Client: The target is CoA pyrophosphatase from Chitinimonas.

Target sequence: MLILPSHFDGARDWLAKRLDTVKLAPTGDVAPSGEATTPAAVLVPIVLHDSGPTVLFTKRTDKLAKHAGQISFPGGRIELDETPEQAALRETEEEVGIAAQLVMPVGRLAQYVTISGYRVTPVVGLLQPGFEMVLQADEVAEAFEVPLAFLLDKQNFTDKIFNLPEQRTVTYALNWQGRIIWGATAGMLMTLYLTLCSETDIREVD

Starting minibinder: NRALVERYYSLMRQYEEARERGASQEELERLLAAAIRVAKRLQRLAESPDEQVRYTEMLDDAANLIMSLFINN

The predicted pose of the binder on its target:
């Protein structure tokens, strides 16, 4: 596995080139059928610690029973006249208080279509450590970071199969120290793995 | 569509009440599965962008809840 450059400019350039070069087809809980979808965006926030890069996640507040405890990327619907980058940064600032100017967008991952019909554009963003957070307590119970190396190890992904009404759904799950990341978030993490590690893993680099 | 929307929220209220009483996972799954079926029907019947957004949110809410029942431990 290639190691992301540890300094900001190198990491930015490496990620931007990789994201521009590797183009994967959209994925999702279901195959797109050309039906109307609702556009959404999330930020995949990579934090460049000296000890190694991490990815920032949110955990939803238990007060919102609909999504209680779900681990996800910051994000939401794309509003009128927004780019996916604008939506991802706006939602991140609203949810966890990270100022938009602290985040360097470096590229997009392939879209993920949820069973509900959200068409999610994941925006990869780069951050230096030391940013301040103010969580929107009504929506976010906590924010936490997972080592990128863990997320880029395919052995940490478990396939989950369950039957929803009218549909068998296959998704992934990851378990980081008892925190279960699943559903669309895990699917987008698989896209991240395939985008950052593809071809390099196949070329038999010794 | 009004009757289906009312049915969906009735099922979601039944889910909330059952969860608060400590109902079995099987009962919670049945209620959410029924809500999902109603939300999917609403989504197929949507005629405007506003309806499409609304019904997508309803479906997403119920789908995430039922999936969470399988994922917890």
């Amino acid at each position: 596995m290639l190691i992301l450059p540890s300094h900001f400019d190198g990491a930015r350039d490496w990620l931007a080139k990789r994201l521009d070069t590797v183009k994967l087809a959209p994925t999702g809980d279901v195959a797109p059928s050309g039906e109307a979808t609702t556009p959404a965006a999330v930020l995949v926030p990579i934090v460049l610690h000296d000890s190694g890069p991490t990815v920032l996640f949110t955990k939803r507040t238990d007060k919102l029973a609909k999504h209680a405890g779900q681990i996800s990327f910051p994000g939401g619907r794309i509003e009128l006249d927004e780019t996916p980058e604008q939506a991802a940064l706006r939602e991140t600032e609203e949810e966890v208080g990270i100022a938009a100017q602290l985040v360097m967008p470096v590229g997009r991952l392939a879209q993920y279509v949820t069973i509900s019909g959200y068409r999610v554009t994941p925006v990869v963003g780069l951050l230096q450590p030391g940013f301040e957070m103010v969580l929107q307590a009504d929506e976010v119970a906590e924010a936490f970071e997972v080592p990128l190396a863990f997320l880029l190890d395919k052995q940490n992904f478990t396939d989950k199969i369950f039957n929803l009404p009218e549909q068998r759904t296959v998704t992934y799950a990851l378990n980081w120290q008892g925190r279960i990341i699943w559903g669309a978030t895990a699917g987008m993490l698989m896209t991240l793995y395939l985008t950052l590690c593809s071809e390099t893993d196949i070329r038999e680099v010794d | 569509n009004r009757a289906l929307v009312e049915r969906y929220y009735s099922l979601m209220r039944q889910y909330e009440e059952a969860r608060e009483r400590g109902a079995s996972q099987e009962e919670l799954e049945r209620l959410l599965a029924a809500a999902i079926r109603v939300a999917k029907r609403l989504q197929r019947l949507a005629e405007s962008p506003d309806e499409q957004v609304r019904y997508t949110e309803m479906l997403d809410d119920a789908a995430n809840l039922i999936m969470s029942l399988f994922i917890n431990n």

Consultant: The structures and the effect of each substitution come from computational predictions, not measurements.

Client: What does I36→Q do in the binder's second helix?

Consultant: It is predicted to diminish binding. I36 has no consistent target contact, and the glutamine design cannot be placed reliably, so contacts don't explain the loss. The starting design remains the incumbent.

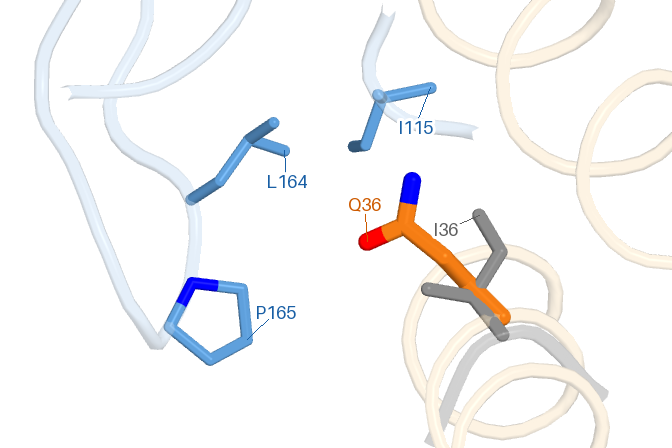
I36→Q, with the old side chain gray, the new one orange, and target I115, L164 and P165 blue. Dashes in these pictures mark polar contacts in a single prediction; the description keeps to bonds found in a majority of the models.

Client: And M67→E, in the third helix?

Consultant: The modelled interaction gets weaker. Methionine lies against the target's F162 and W182. Glutamate yields no trustworthy arrangement, but burying a charge against those aromatic rings is probably costly.

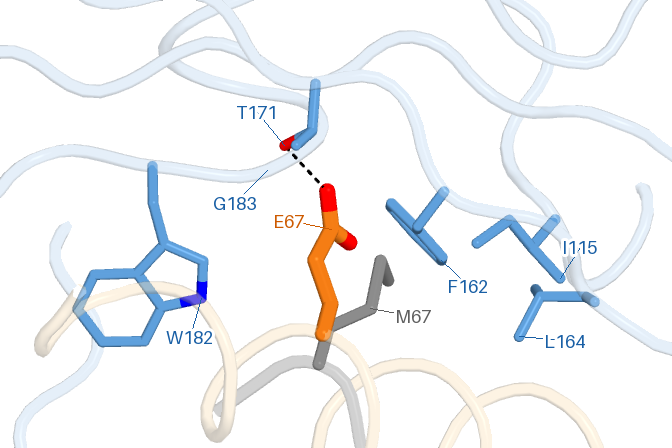
M67→E beside target F162, L164 and W182.

Client: What about K40→W, in the second helix?

Consultant: It is computed to be unfavorable. Lysine hydrogen-bonds to the backbone of target P165. Losing that bond or adding bulk could be responsible, though the tryptophan complex is too uncertain to tell.

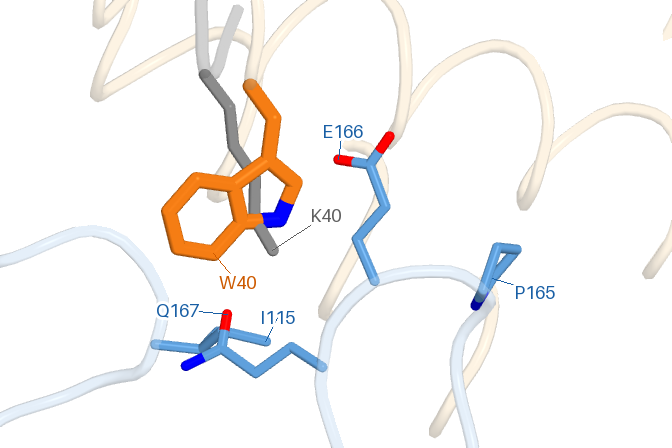
K40→W near target P165, E166 and Q167.

Client: How does N64→Y fare in the third helix?

Consultant: Predicted binding is essentially unchanged. Asparagine only grazes target H67, Q70 and W182, whereas tyrosine rests against them. Binder D61 loses its hydrogen bond to target H67, however, perhaps offsetting the added packing.

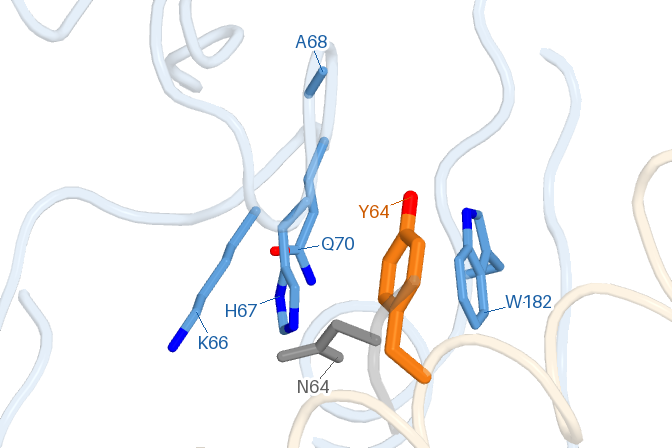
N64→Y with target H67, Q70 and W182.

Client: And L59→F, on the same helix?

Consultant: The modelled interaction is about as strong. Leucine touches target S116; phenylalanine meets I115 and Q167 instead. Binder Q43 and D60 lose their hydrogen bonds to S116, suggesting an even trade. The incumbent stays.

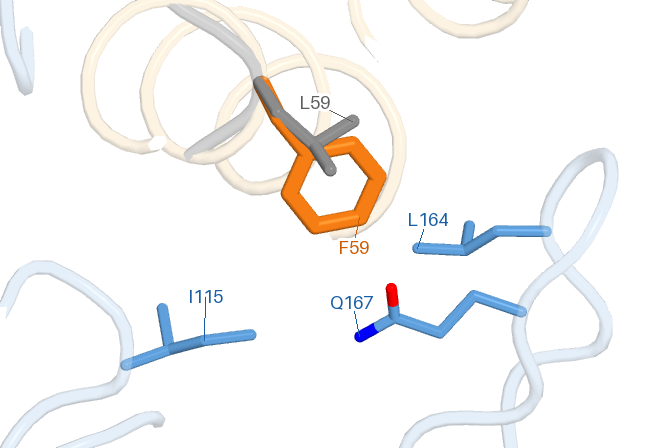
L59→F near target I115, L164 and Q167, with the old binder overlaid on the new pose.

Client: What happens with I36→F?

Consultant: It is predicted to boost binding. Where isoleucine had no steady partner, phenylalanine reaches target P165. Aromatic rings pack well against proline, which may outweigh binder A33 leaving P165 and binder T56 leaving target S116. This design becomes the incumbent.

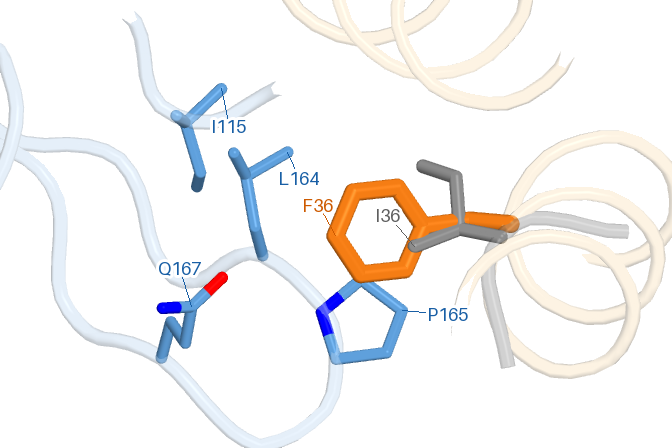
I36→F beside target I115, L164 and P165.

Client: What about L65→E, in the third helix?

Consultant: Predicted binding holds about level. Leucine's packing against target A65 and K66 gives way to a hydrogen bond with the backbone of target H67, apparently of similar value. Leucine stays.

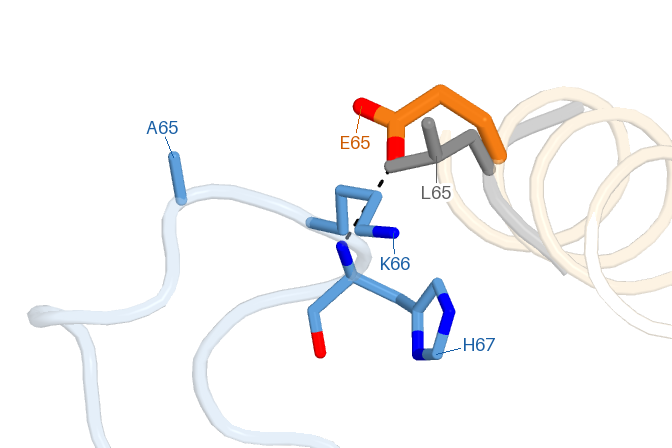
L65→E with target A65, K66 and H67.

Client: And I71→Y, near that helix's end?

Consultant: It is computed to be roughly neutral. Both side chains cover target F162, I180 and W182, with tyrosine exchanging target K160 for A173. This hydrophobic patch seems to accept either, and the incumbent keeps isoleucine.

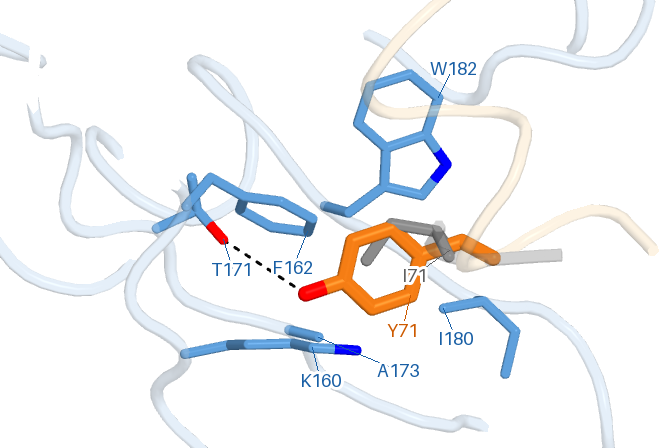
I71→Y among target F162, A173, I180 and W182.

Client: What does T56→H do, earlier in that helix?

Consultant: Predicted binding is sharply reduced. Threonine sits against target Y118. Histidine keeps that contact and adds a hydrogen bond to the backbone of target S116, while binder E57 loses its salt bridge to target R77. The larger ring may fit poorly, but the contacts don't explain so large a drop.

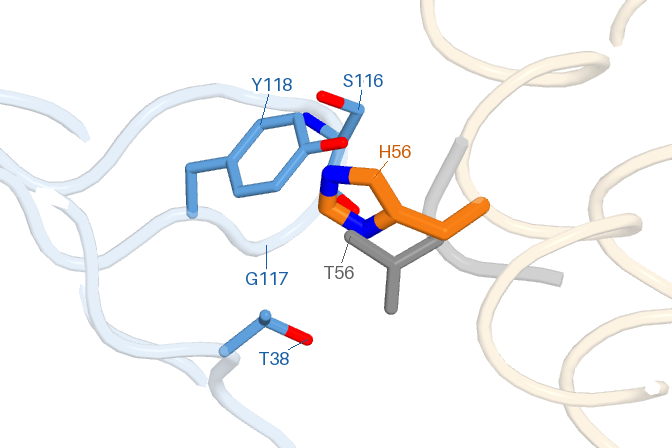
T56→H near target T38, S116 and Y118.

Client: How about M67→W?

Consultant: This is computed to be unfavorable. Tryptophan retains methionine's contacts with target F162 and W182 and adds T169, but binder S68 loses contact with W182. Flexible methionine may fit this aromatic surface better than a rigid ring does.

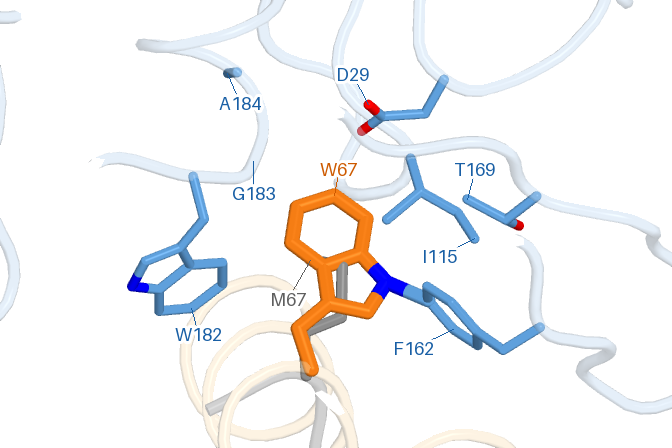
M67→W with target F162, T169 and W182.

Client: And V53→G, early in the third helix?

Consultant: The modelled interaction gets stronger. Valine leans on target R77, which glycine scarcely reaches, and binder E57's salt bridge to R77 disappears. However, binder T56 now packs against and hydrogen-bonds to target T38, and binder N64 settles against target Q70. Removing the side chain may let the helix seat better. G53 joins F36 in the incumbent.

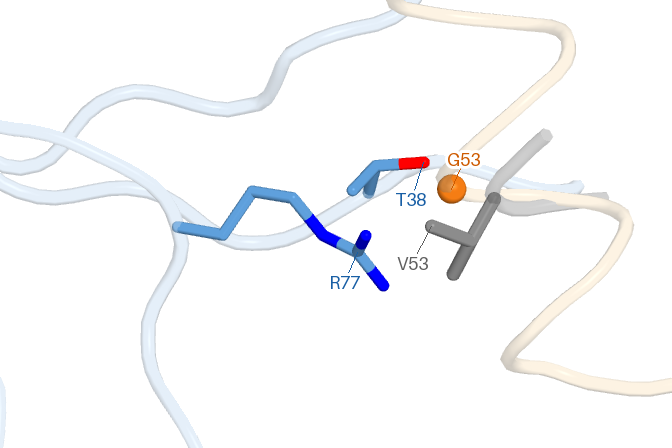
V53→G beside target T38 and R77.

Client: What comes of N64→F?

Consultant: It is predicted to diminish binding. Phenylalanine contacts target H67, Q70 and W182 but gives up asparagine's hydrogen bond to Q70. Binder S68 and I71 also lose contact with target W182 and I180, respectively. Since tyrosine was tolerated in the starting design, a ring's cost may depend on its hydroxyl or on the surrounding substitutions.

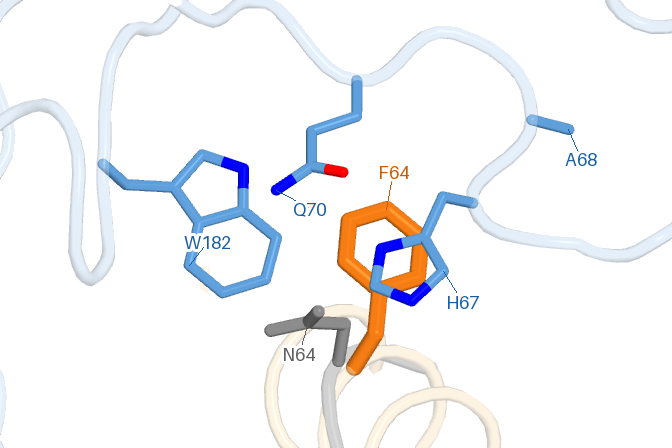
N64→F near target H67, Q70 and W182.

Client: What about F70→Q, late in the binder's third helix?

Consultant: Predicted binding is greatly improved. Glutamine preserves phenylalanine's contact with target F162, while also lying against target N163 and hydrogen-bonding to its backbone. The amide plausibly satisfies an exposed backbone group on that strand, which a phenyl ring cannot do. This substitution is carried forward.

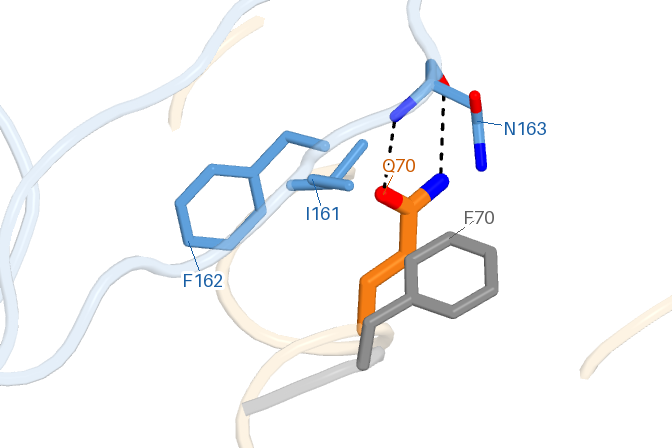
F70→Q alongside target I161, F162 and N163.

Client: And Q52→L, at the helix's other end?

Consultant: The modelled interaction hardly changes. Glutamine skims target A36 and T38, and leucine rests on A36. That small nonpolar contact seems to add little, so Q52 stays.

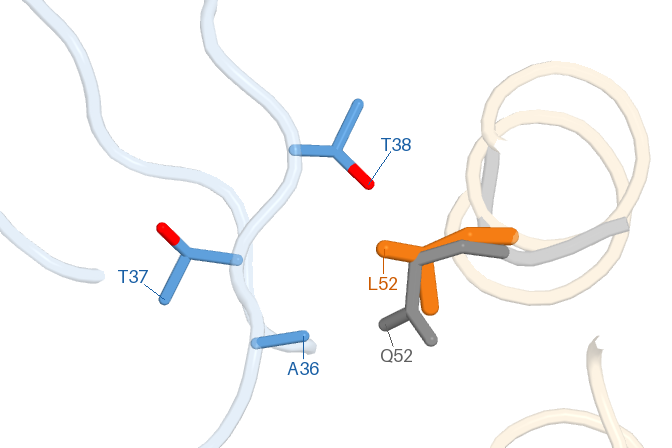
Q52→L with target A36, T37 and T38.

Client: How does F36→Y compare?

Consultant: Predicted binding is about the same. Either ring lies against target L164 and P165, suggesting that the hydroxyl contributes little. The incumbent retains phenylalanine.

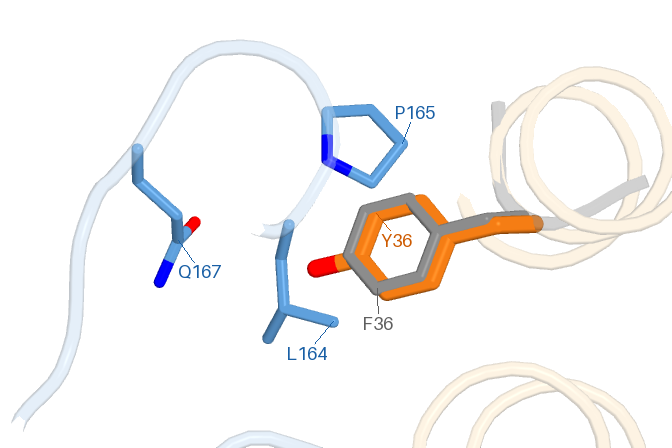
F36→Y beside target L164, P165 and Q167.

Client: What does L65→E do on this incumbent?

Consultant: It is again computed to be about neutral. Leucine now only brushes target A65, K66 and H67. Glutamate sits near the like charge of target D62, a repulsion possibly balanced by a new salt bridge between binder D61 and target R60. The substitution is not kept.

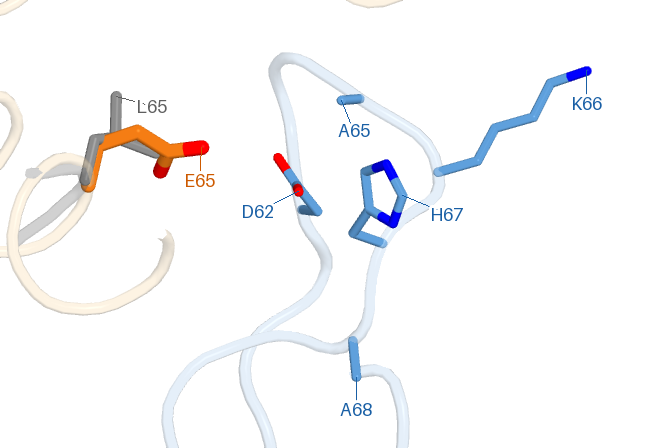
L65→E near target D62, A65, K66 and H67.

Client: Which design ranks highest overall?

Consultant: The one carrying I36→F + V53→G + F70→Q. Its predicted binding is far better than the starting design's, and its interface is modelled with confidence.

Final sequence: NRALVERYYSLMRQYEEARERGASQEELERLLAAAFRVAKRLQRLAESPDEQGRYTEMLDDAANLIMSLQINN

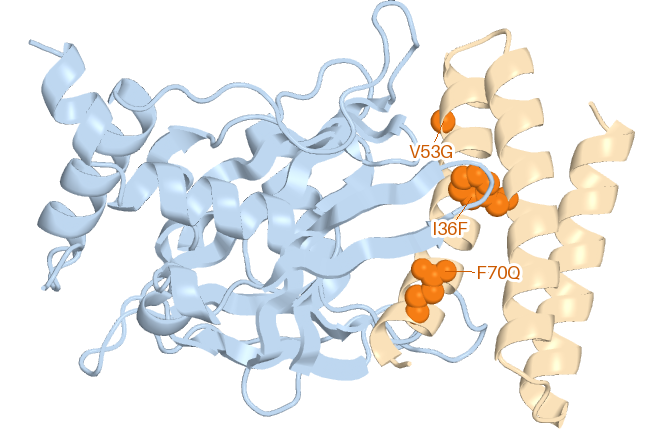
The final complex, with the target pale blue, the binder pale orange, and I36→F + V53→G + F70→Q as orange spheres.

Client: So what does this target want from a binder?

Consultant: The predictions favor hydrophobic packing supported by well-placed hydrogen bonds, mostly from the third helix. The packing comes from an aromatic ring at binder position 36 against target L164 and P165, flexible methionine at 67 against target F162 and W182, and isoleucine or tyrosine at 71 over target F162, I180 and W182.

For hydrogen bonds, they favor glutamine at binder position 70, reaching the backbone of target N163, and threonine at 56, which engages target T38 when position 53 is glycine. The best design also links binder K40 to target Q167, and binder Q43 and D60 to target S116, though Q43 and D60 are never varied.

Binder positions 52, 59 and 65 tolerate the alternatives tried. The predictions disfavor glutamine at 36, tryptophan at 40, phenylalanine at 64, glutamate or tryptophan at 67, and especially histidine at 56.